Side-chain changes in an antibody Fv against a leucine-rich repeat protein

The target was leucine-rich repeat-containing protein 18-like from Sinocyclocheilus, possibly a single domain of it.

Target sequence: MQHNGEGEEEITLKMAKNALKVTVDGKRRLDLSNMAIATFPKCILKLCDIEELDLSHNLLKKIPDAIDKFVNLRLLDLHSNHLEQVPAAIGRLHNLYSLNLIRLMIQNYENKA

Starting heavy (HC) and light (LC) variable domains, each numbered sequentially: VH: QVQLVQSGAEVKKPGSSVKVSCKASGGSISSSAISWVRQAPGQGLEWMGWIFSLLGLENYAQKFQGRVIITADESSNTAYMELNSLKSEDTAVYYCAKGLDNPGGIINFGNAGIFDIWGQGTMVTVSS VL: DIVLTQTPLSLPVSLGDQASISCRSSQSLLNSYGGNFLHWYLQKPGQSPKLLIYKASNRFSGVPDRFSGSGSGTDFTLKISRVEAEDLGVYFCSQNLRIDSFTFGAGTKLELK

The two are predicted to dock like this:
């Protein structure tokens, strides 16, 4: 279930559970920002009831289709990674409101002048 | 000031398919969500689905799942809606409509359903 | 699907009248990130719909200030302070609380007495 990616960082379920918090407005948030993550930590799929997922400031090159398991996800922060695209599975996140793609390779949204 | 110009009216037989085009000018078809909305004669508006082609994302209304295909061609700056297995109940004006822009790098999906620009509409008549 | 019920279905007016149109939603349209996802359009005869109000109360660019929107949750109102001839047509409310299900009200025809 654990996955060792190219960046040599392995996020265990225990580490992910320790990063889980409840926001002031009652949302379940998983903050895995700035942890040198190179490969999506599949163990967090066991936390699929979270509403907010922060994977910003990491070394991610891909987001797996399994992202659609987060059926309650409302906010997904992917900014400041190495992504060149997002999976079509993002469109199956029916509750998703906000997707942050700042400083990614995807069409360079913020600098498209 | 984006404009959306649709293909001309069509008359179709039951069981056939129709493909309506929606060409953008003054902006890219791919940089915001493009929805298709239909209006049967004397009736209200019915959303069919959207495509956000820059991101490779799409969604379809449950009623049309399996019958509608929404695509975009960035090189011609054109979106398409194909509706298969046509019935007389599919007789309607079909509109393409653009969701609000998402400036910067944060996509607010609430913008996808706020339609600031509409095409002129395409009448599709299904009769034997 | 979220059902939007508009009342009245027909609203006869004289020019200069105040007009009020109601839209009731089968469930709350309040999103904790972005407010109320209820929008108003005007469709004049033979024309495409045009956006008037978005997110319950925000007037779209170029829309005269005689148009105002109010409400939250399930109950929403569009008001026209002084009806002009160019305001005649069918008014639709719409919602897009979820990314895979957008719906419209049945419309309210604003017409001369």
């Amino acid at each position: 279930m654990q996955h060792n990616g190219e960046g040599e960082e392995e996020i265990t379920l225990k580490m992910a559970k320790n990063a889980l918090k409840v926001t002031v407005d009652g949302k379940r948030r998983l903050d895995l920002s700035n942890m040198a993550i190179a490969t999506f930590p599949k163990c967090i799929l066991k936390l699929c009831d979270i509403e907010e997922l922060d994977l910003s400031h990491n070394l991610l090159k891909k987001i797996p289709d399994a992202i659609d398991k987060f059926v309650n996800l409302r906010l997904l922060d992917l900014h400041s990674n190495h992504l060149e695209q997002v999976p079509a599975a993002i469109g199956r996140l029916h509750n998703l409101y906000s997707l942050n793609l700042i400083r990614l390779m995807i069409q360079n949204y913020e600098n498209k002048a | 000031q984006v404009q959306l110009v649709q293909s001309g009216a069509e008359v179709k037989k039951p069981g056939s398919s129709v493909k309506v085009s929606c060409k953008a000018s003054g902006g890219s078809i791919s940089s915001s969500a493009i929805s298709w909305v239909r209006q049967a004669p004397g009736q209200g508006l019915e959303w069919m689905g959207w495509i956000f082609s820059l991101l490779g994302l799409e969604n379809y209304a449950q009623k049309f799942q399996g019958r509608v295909i929404i695509t975009a061609d960035e090189s011609s700056n054109t979106a398409y809606m194909e509706l298969n297995s046509l019935k007389s109940e599919d007789t309607a004006v079909y509109y393409c409509a653009k969701g609000l822009d998402n400036p910067g790098g944060i996509i607010n999906f609430g913008n996808a359903g706020i339609f600031d620009i509409w095409g002129q509409g395409t009448m599709v008549t299904v009769s034997s | 699907d979220i059902v939007l019920t508009q009342t009245p279905l027909s609203l006869p007016v004289s020019l200069g009248d105040q007009a009020s149109i109601s839209c009731r939603s089968s469930q709350s349209l309040l999103n904790s990130y972005g407010g109320n996802f209820l929008h108003w359009y005007l469709q004049k005869p033979g024309q495409s719909p045009k956006l008037l109000i978005y997110k319950a109360s925000n007037r779209f660019s170029g829309v005269p200030d005689r148009f105002s929107g109010s409400g939250s949750g399930t109950d929403f109102t569009l008001k026209i302070s002084r009806v002009e001839a160019e305001d005649l047509g069918v008014y639709f409310c719409s919602q897009n609380l979820r990314i895979d299900s957008f719906t419209f009200g049945a419309g309210t025809k604003l017409e001369l007495k």

All structures were computed rather than measured, as was every judgement of whether a change strengthened, weakened or preserved binding.

The first mutant carried HC G56V in CDR-H2, where the glycine had only grazed target A88. The change was predicted to make the antibody bind worse, and the starting design remained the parent. The valine found no lasting contact, so it probably added bulk to the loop without any return.

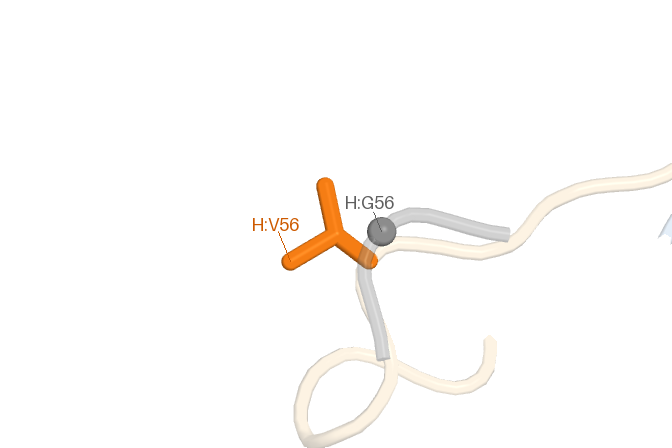
HC G56V, with no target residue near enough to draw; close-ups show the old side chain in gray, the new one in orange and target residues in blue. In every panel, a dashed line is a polar contact in that particular model; the discussion ignores those that don't recur across predictions.

LC G34K replaced a CDR-L1 glycine that lightly touched target Y97. With this change, the modelled hold on the target loosened greatly, and the glycine was kept. The complex could not be placed with confidence. A long, charged side chain may not have fitted beside Y97, or the loop may have needed the backbone freedom of glycine.

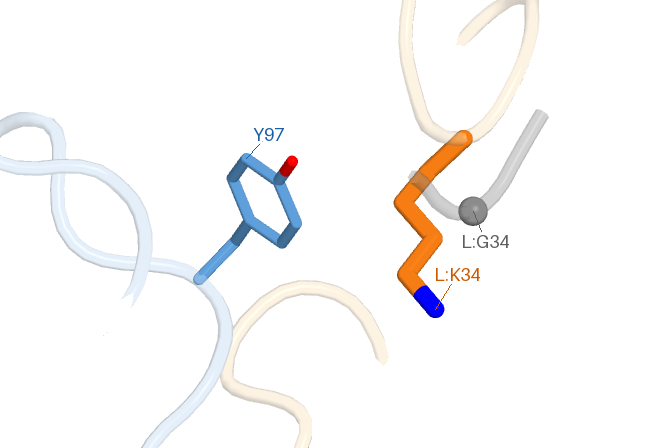
LC G34K beside target Y97.

LC Y33H altered the neighbouring tyrosine, which lay against target K27, E52, R74, L75 and Y97 and hydrogen-bonded to E52. The mutant was expected to grip far more loosely than the parent and was set aside. No reliable binding geometry emerged. Histidine is smaller and more polar, and probably could neither fill the same space nor reach E52 as the tyrosine hydroxyl had.

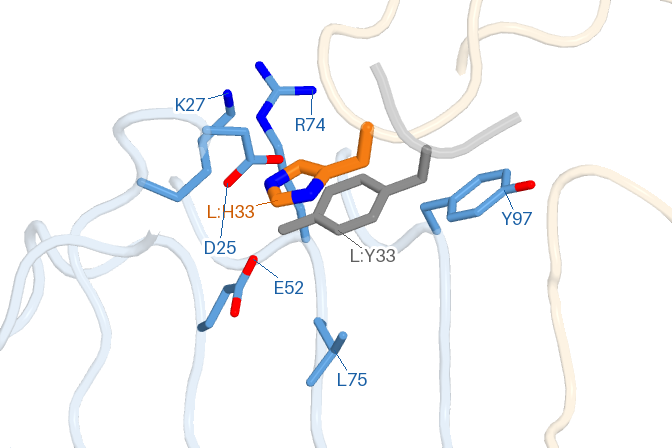
LC Y33H among target D25, K27, E52, R74, L75 and Y97.

The next mutant combined HC N108L in CDR-H3 with LC F37L in CDR-L1, at positions that both rested on target Y97. The pair made a predicted tighter binder, which became the parent. Both leucines kept contact with Y97, and HC L108 also reached target S98. Leucine may have covered this strand surface better than the polar asparagine, but neither change was tested alone, so the gain could not be assigned to either.

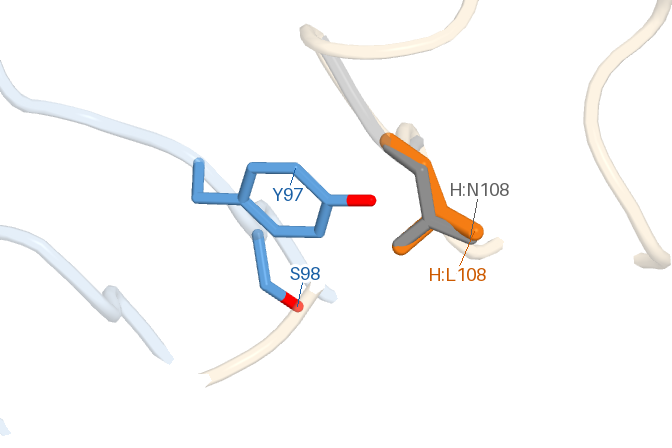
HC N108L with target Y97 and S98.

LC D100N changed a CDR-L3 aspartate that, in the parent, leaned on target H94. With this change, the antibody held the target more firmly in the model, and the asparagine was carried forward. It kept the packing and formed a hydrogen bond to H94, a bond the aspartate had made in the starting design but not in the parent. The neutral amide, which can both donate and accept, may have paired with histidine at a lower cost in shedding water.

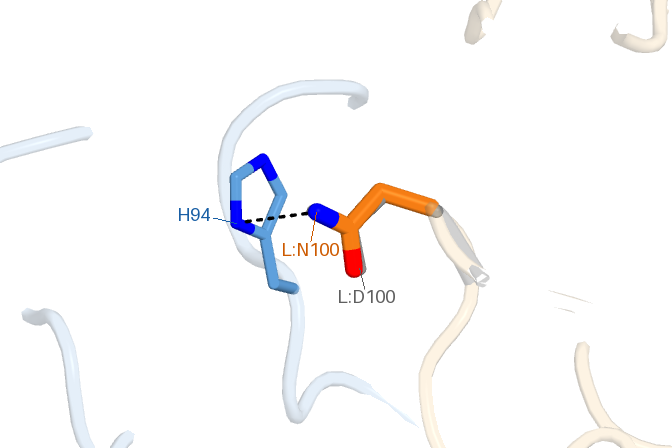
LC D100N with target H94.

LC Y33D replaced the tyrosine that spanned target K27, E52, R74, L75 and Y97. The change made the antibody bind worse in the prediction and was dropped. The aspartate touched and hydrogen-bonded to Y97 but lost the other partners, and the bond from LC S32 to target K27 also disappeared. A short acid probably left much of the site empty while bringing a like charge near E52.

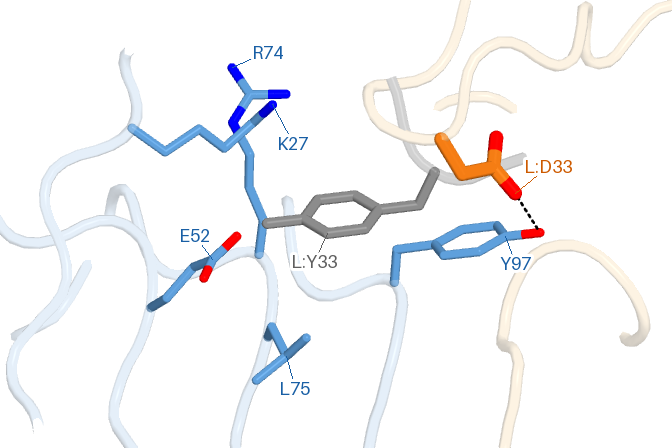
LC Y33D with target K27, E52, R74, L75 and Y97.

HC L55F enlarged a CDR-H2 leucine that sat against target L101. The computed hold loosened, so the leucine stayed. The phenylalanine still met L101 and additionally touched target I106, and the contacts therefore did not explain the loss.

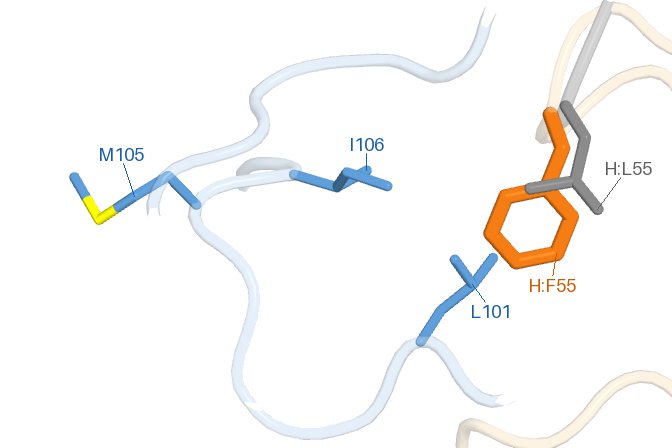
HC L55F near target L101, M105 and I106.

LC Y33Q put a flexible amide in place of the tyrosine that bonded to target E52 and lay against K27, R74, L75 and Y97. Once it was made, the predicted grip was far looser than that of the parent, which was retained. The mutant had no dependable placement on the target. Together with the histidine and aspartate results, this suggested that hydrogen-bonding ability could not substitute for the large phenolic ring.

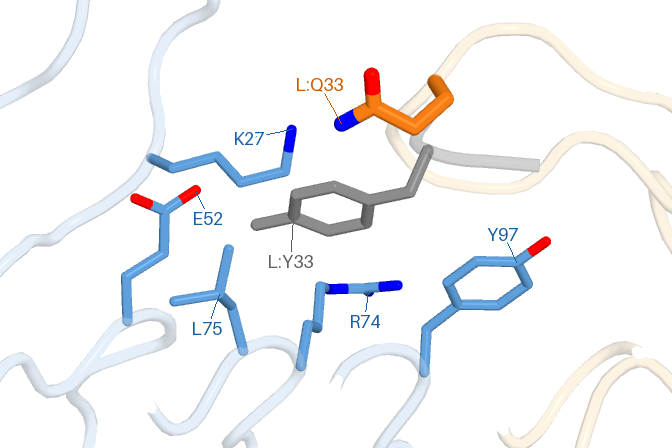
LC Y33Q laid onto the parent's pose, with target K27, E52, R74, L75 and Y97.

HC G56W introduced tryptophan at the glycine that skimmed target A88. It gave a predicted looser binder and was not kept. The tryptophan made no stable contact, and HC L54 lost its packing against target Y109. As with valine, an added side chain seemed to disturb CDR-H2 without engaging the target.

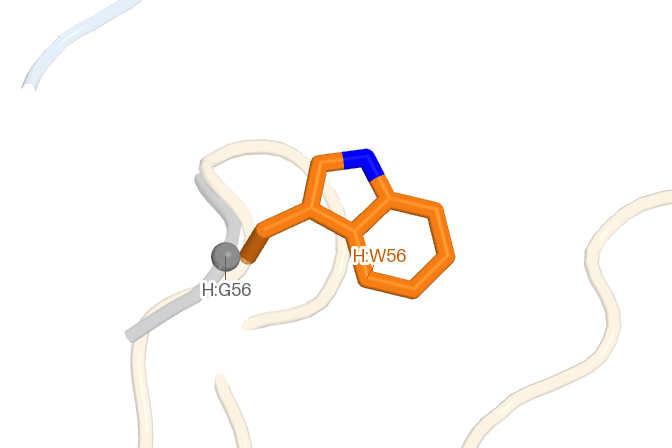
HC G56W, with no target residue close enough to be shown.

HC L57Y and HC G105I were made together. The CDR-H2 leucine had covered the helical target residues A88 and I90, while the CDR-H3 glycine had shared a backbone hydrogen bond with target L101. With both changes, the modelled antibody held the target much less firmly, and neither was retained. No trustworthy complex was obtained. Tyrosine might have crowded the helix, or the branched isoleucine might have hindered backbone pairing, but the effects could not be separated.

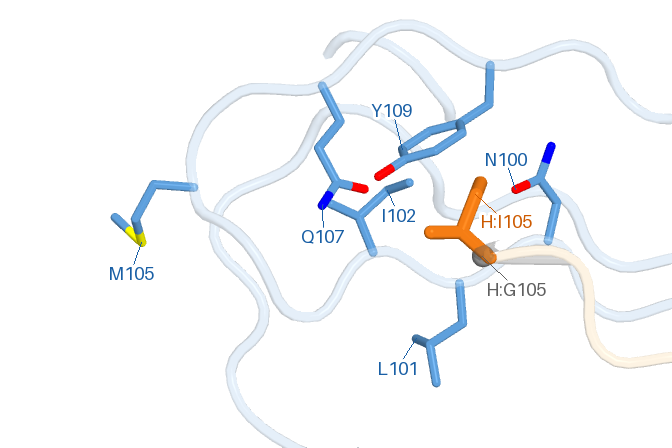
HC G105I with target N100, L101, I102, M105, Q107 and Y109.

HC I106Q replaced a CDR-H3 isoleucine that lay across target N100 and I102. The change was computed to make the antibody bind worse, leaving the parent in place. The glutamine hydrogen-bonded to target S98 but gave up both packing partners, and the new polar bond apparently did not repay the lost nonpolar contact.

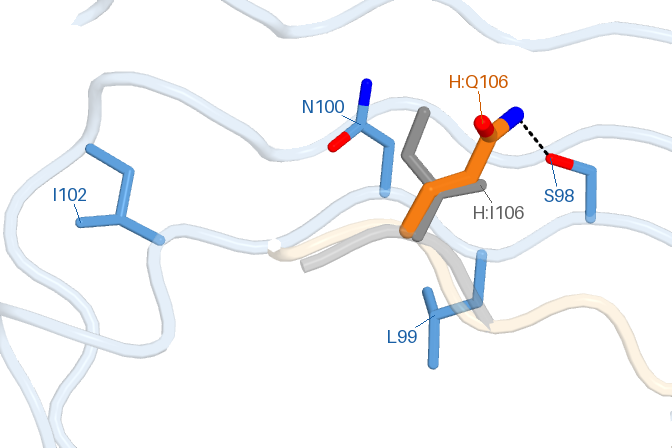
HC I106Q with target S98, L99, N100 and I102.

HC A112F changed a CDR-H3 alanine that had no persistent contact with the target. With it, the predicted hold tightened, and the mutant became the parent. The phenylalanine made no persistent contact either, although HC L55 now also reached target V86. The benefit was presumably indirect, perhaps arising from packing within the antibody that adjusted its loops.

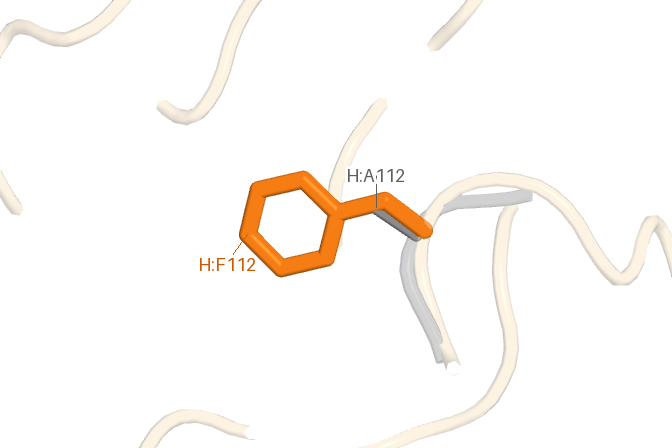
HC A112F, with no target residue within drawing distance.

HC L108Y exchanged the leucine resting on target Y97 and S98. The mutant was expected to grip about as tightly as the parent, and the leucine was kept. The tyrosine touched the same residues, suggesting that this position had room for a ring but gained little from it.

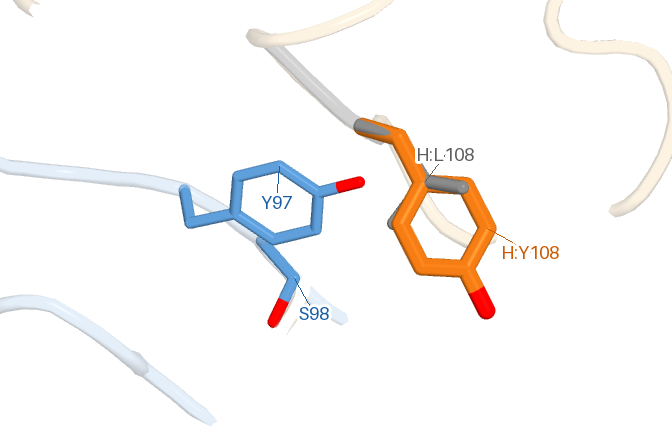
HC L108Y with target Y97 and S98.

HC I107F altered a CDR-H3 residue whose backbone hydrogen-bonded to that of target L99. It made a predicted looser binder than the parent and was discarded. The backbone bond survived and the ring met target L101, but HC L55 lost its contact with target V86. Because HC L55 also lay against L101, the ring may have nudged it aside.

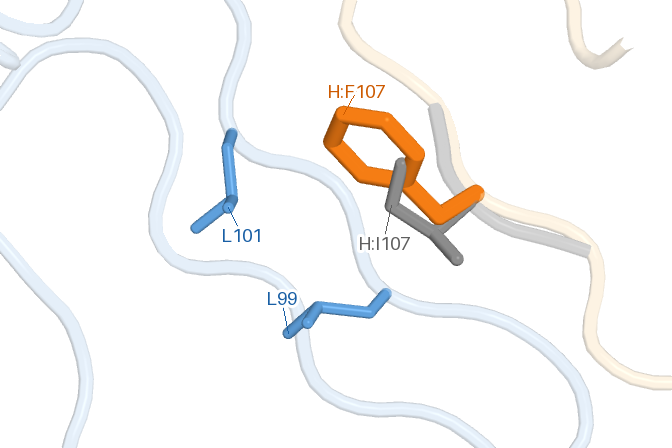
HC I107F with target L99 and L101.

The best design carried HC N108L, HC A112F, LC F37L and LC D100N. It was predicted to bind far better than the starting design, and its interface was modelled with confidence.

Final sequence: VH: QVQLVQSGAEVKKPGSSVKVSCKASGGSISSSAISWVRQAPGQGLEWMGWIFSLLGLENYAQKFQGRVIITADESSNTAYMELNSLKSEDTAVYYCAKGLDNPGGIILFGNFGIFDIWGQGTMVTVSS VL: DIVLTQTPLSLPVSLGDQASISCRSSQSLLNSYGGNLLHWYLQKPGQSPKLLIYKASNRFSGVPDRFSGSGSGTDFTLKISRVEAEDLGVYFCSQNLRINSFTFGAGTKLELK

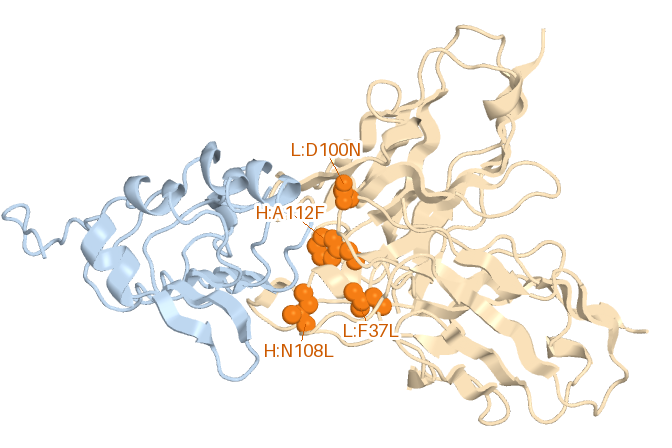
The final complex, with the target in pale blue, the antibody in pale orange and the side chains that differ from the start as orange spheres.

Overall, the predictions favored a binder whose CDR-H3 paired with the target backbone from Y97 to I102 through HC G105, I107 and F109. Nonpolar side chains covered this stretch, with isoleucine at HC 106, phenylalanine at HC 109 and leucine at HC 108, where tyrosine served about equally well. In CDR-H2, HC L55 and L57 covered target V86, L101, A88 and I90, while phenylalanine was preferred to alanine at HC 112, outside the contact surface. On the light chain, the predictions favored tyrosine at LC 33, between target K27, E52, R74, L75 and Y97, and a neutral amide at LC 100, which joined LC I99 against target H94. They disfavored smaller polar residues at LC 33, glutamine at HC 106, phenylalanine at HC 55 or HC 107, and the side chains tried in place of glycine at HC 56 and LC 34.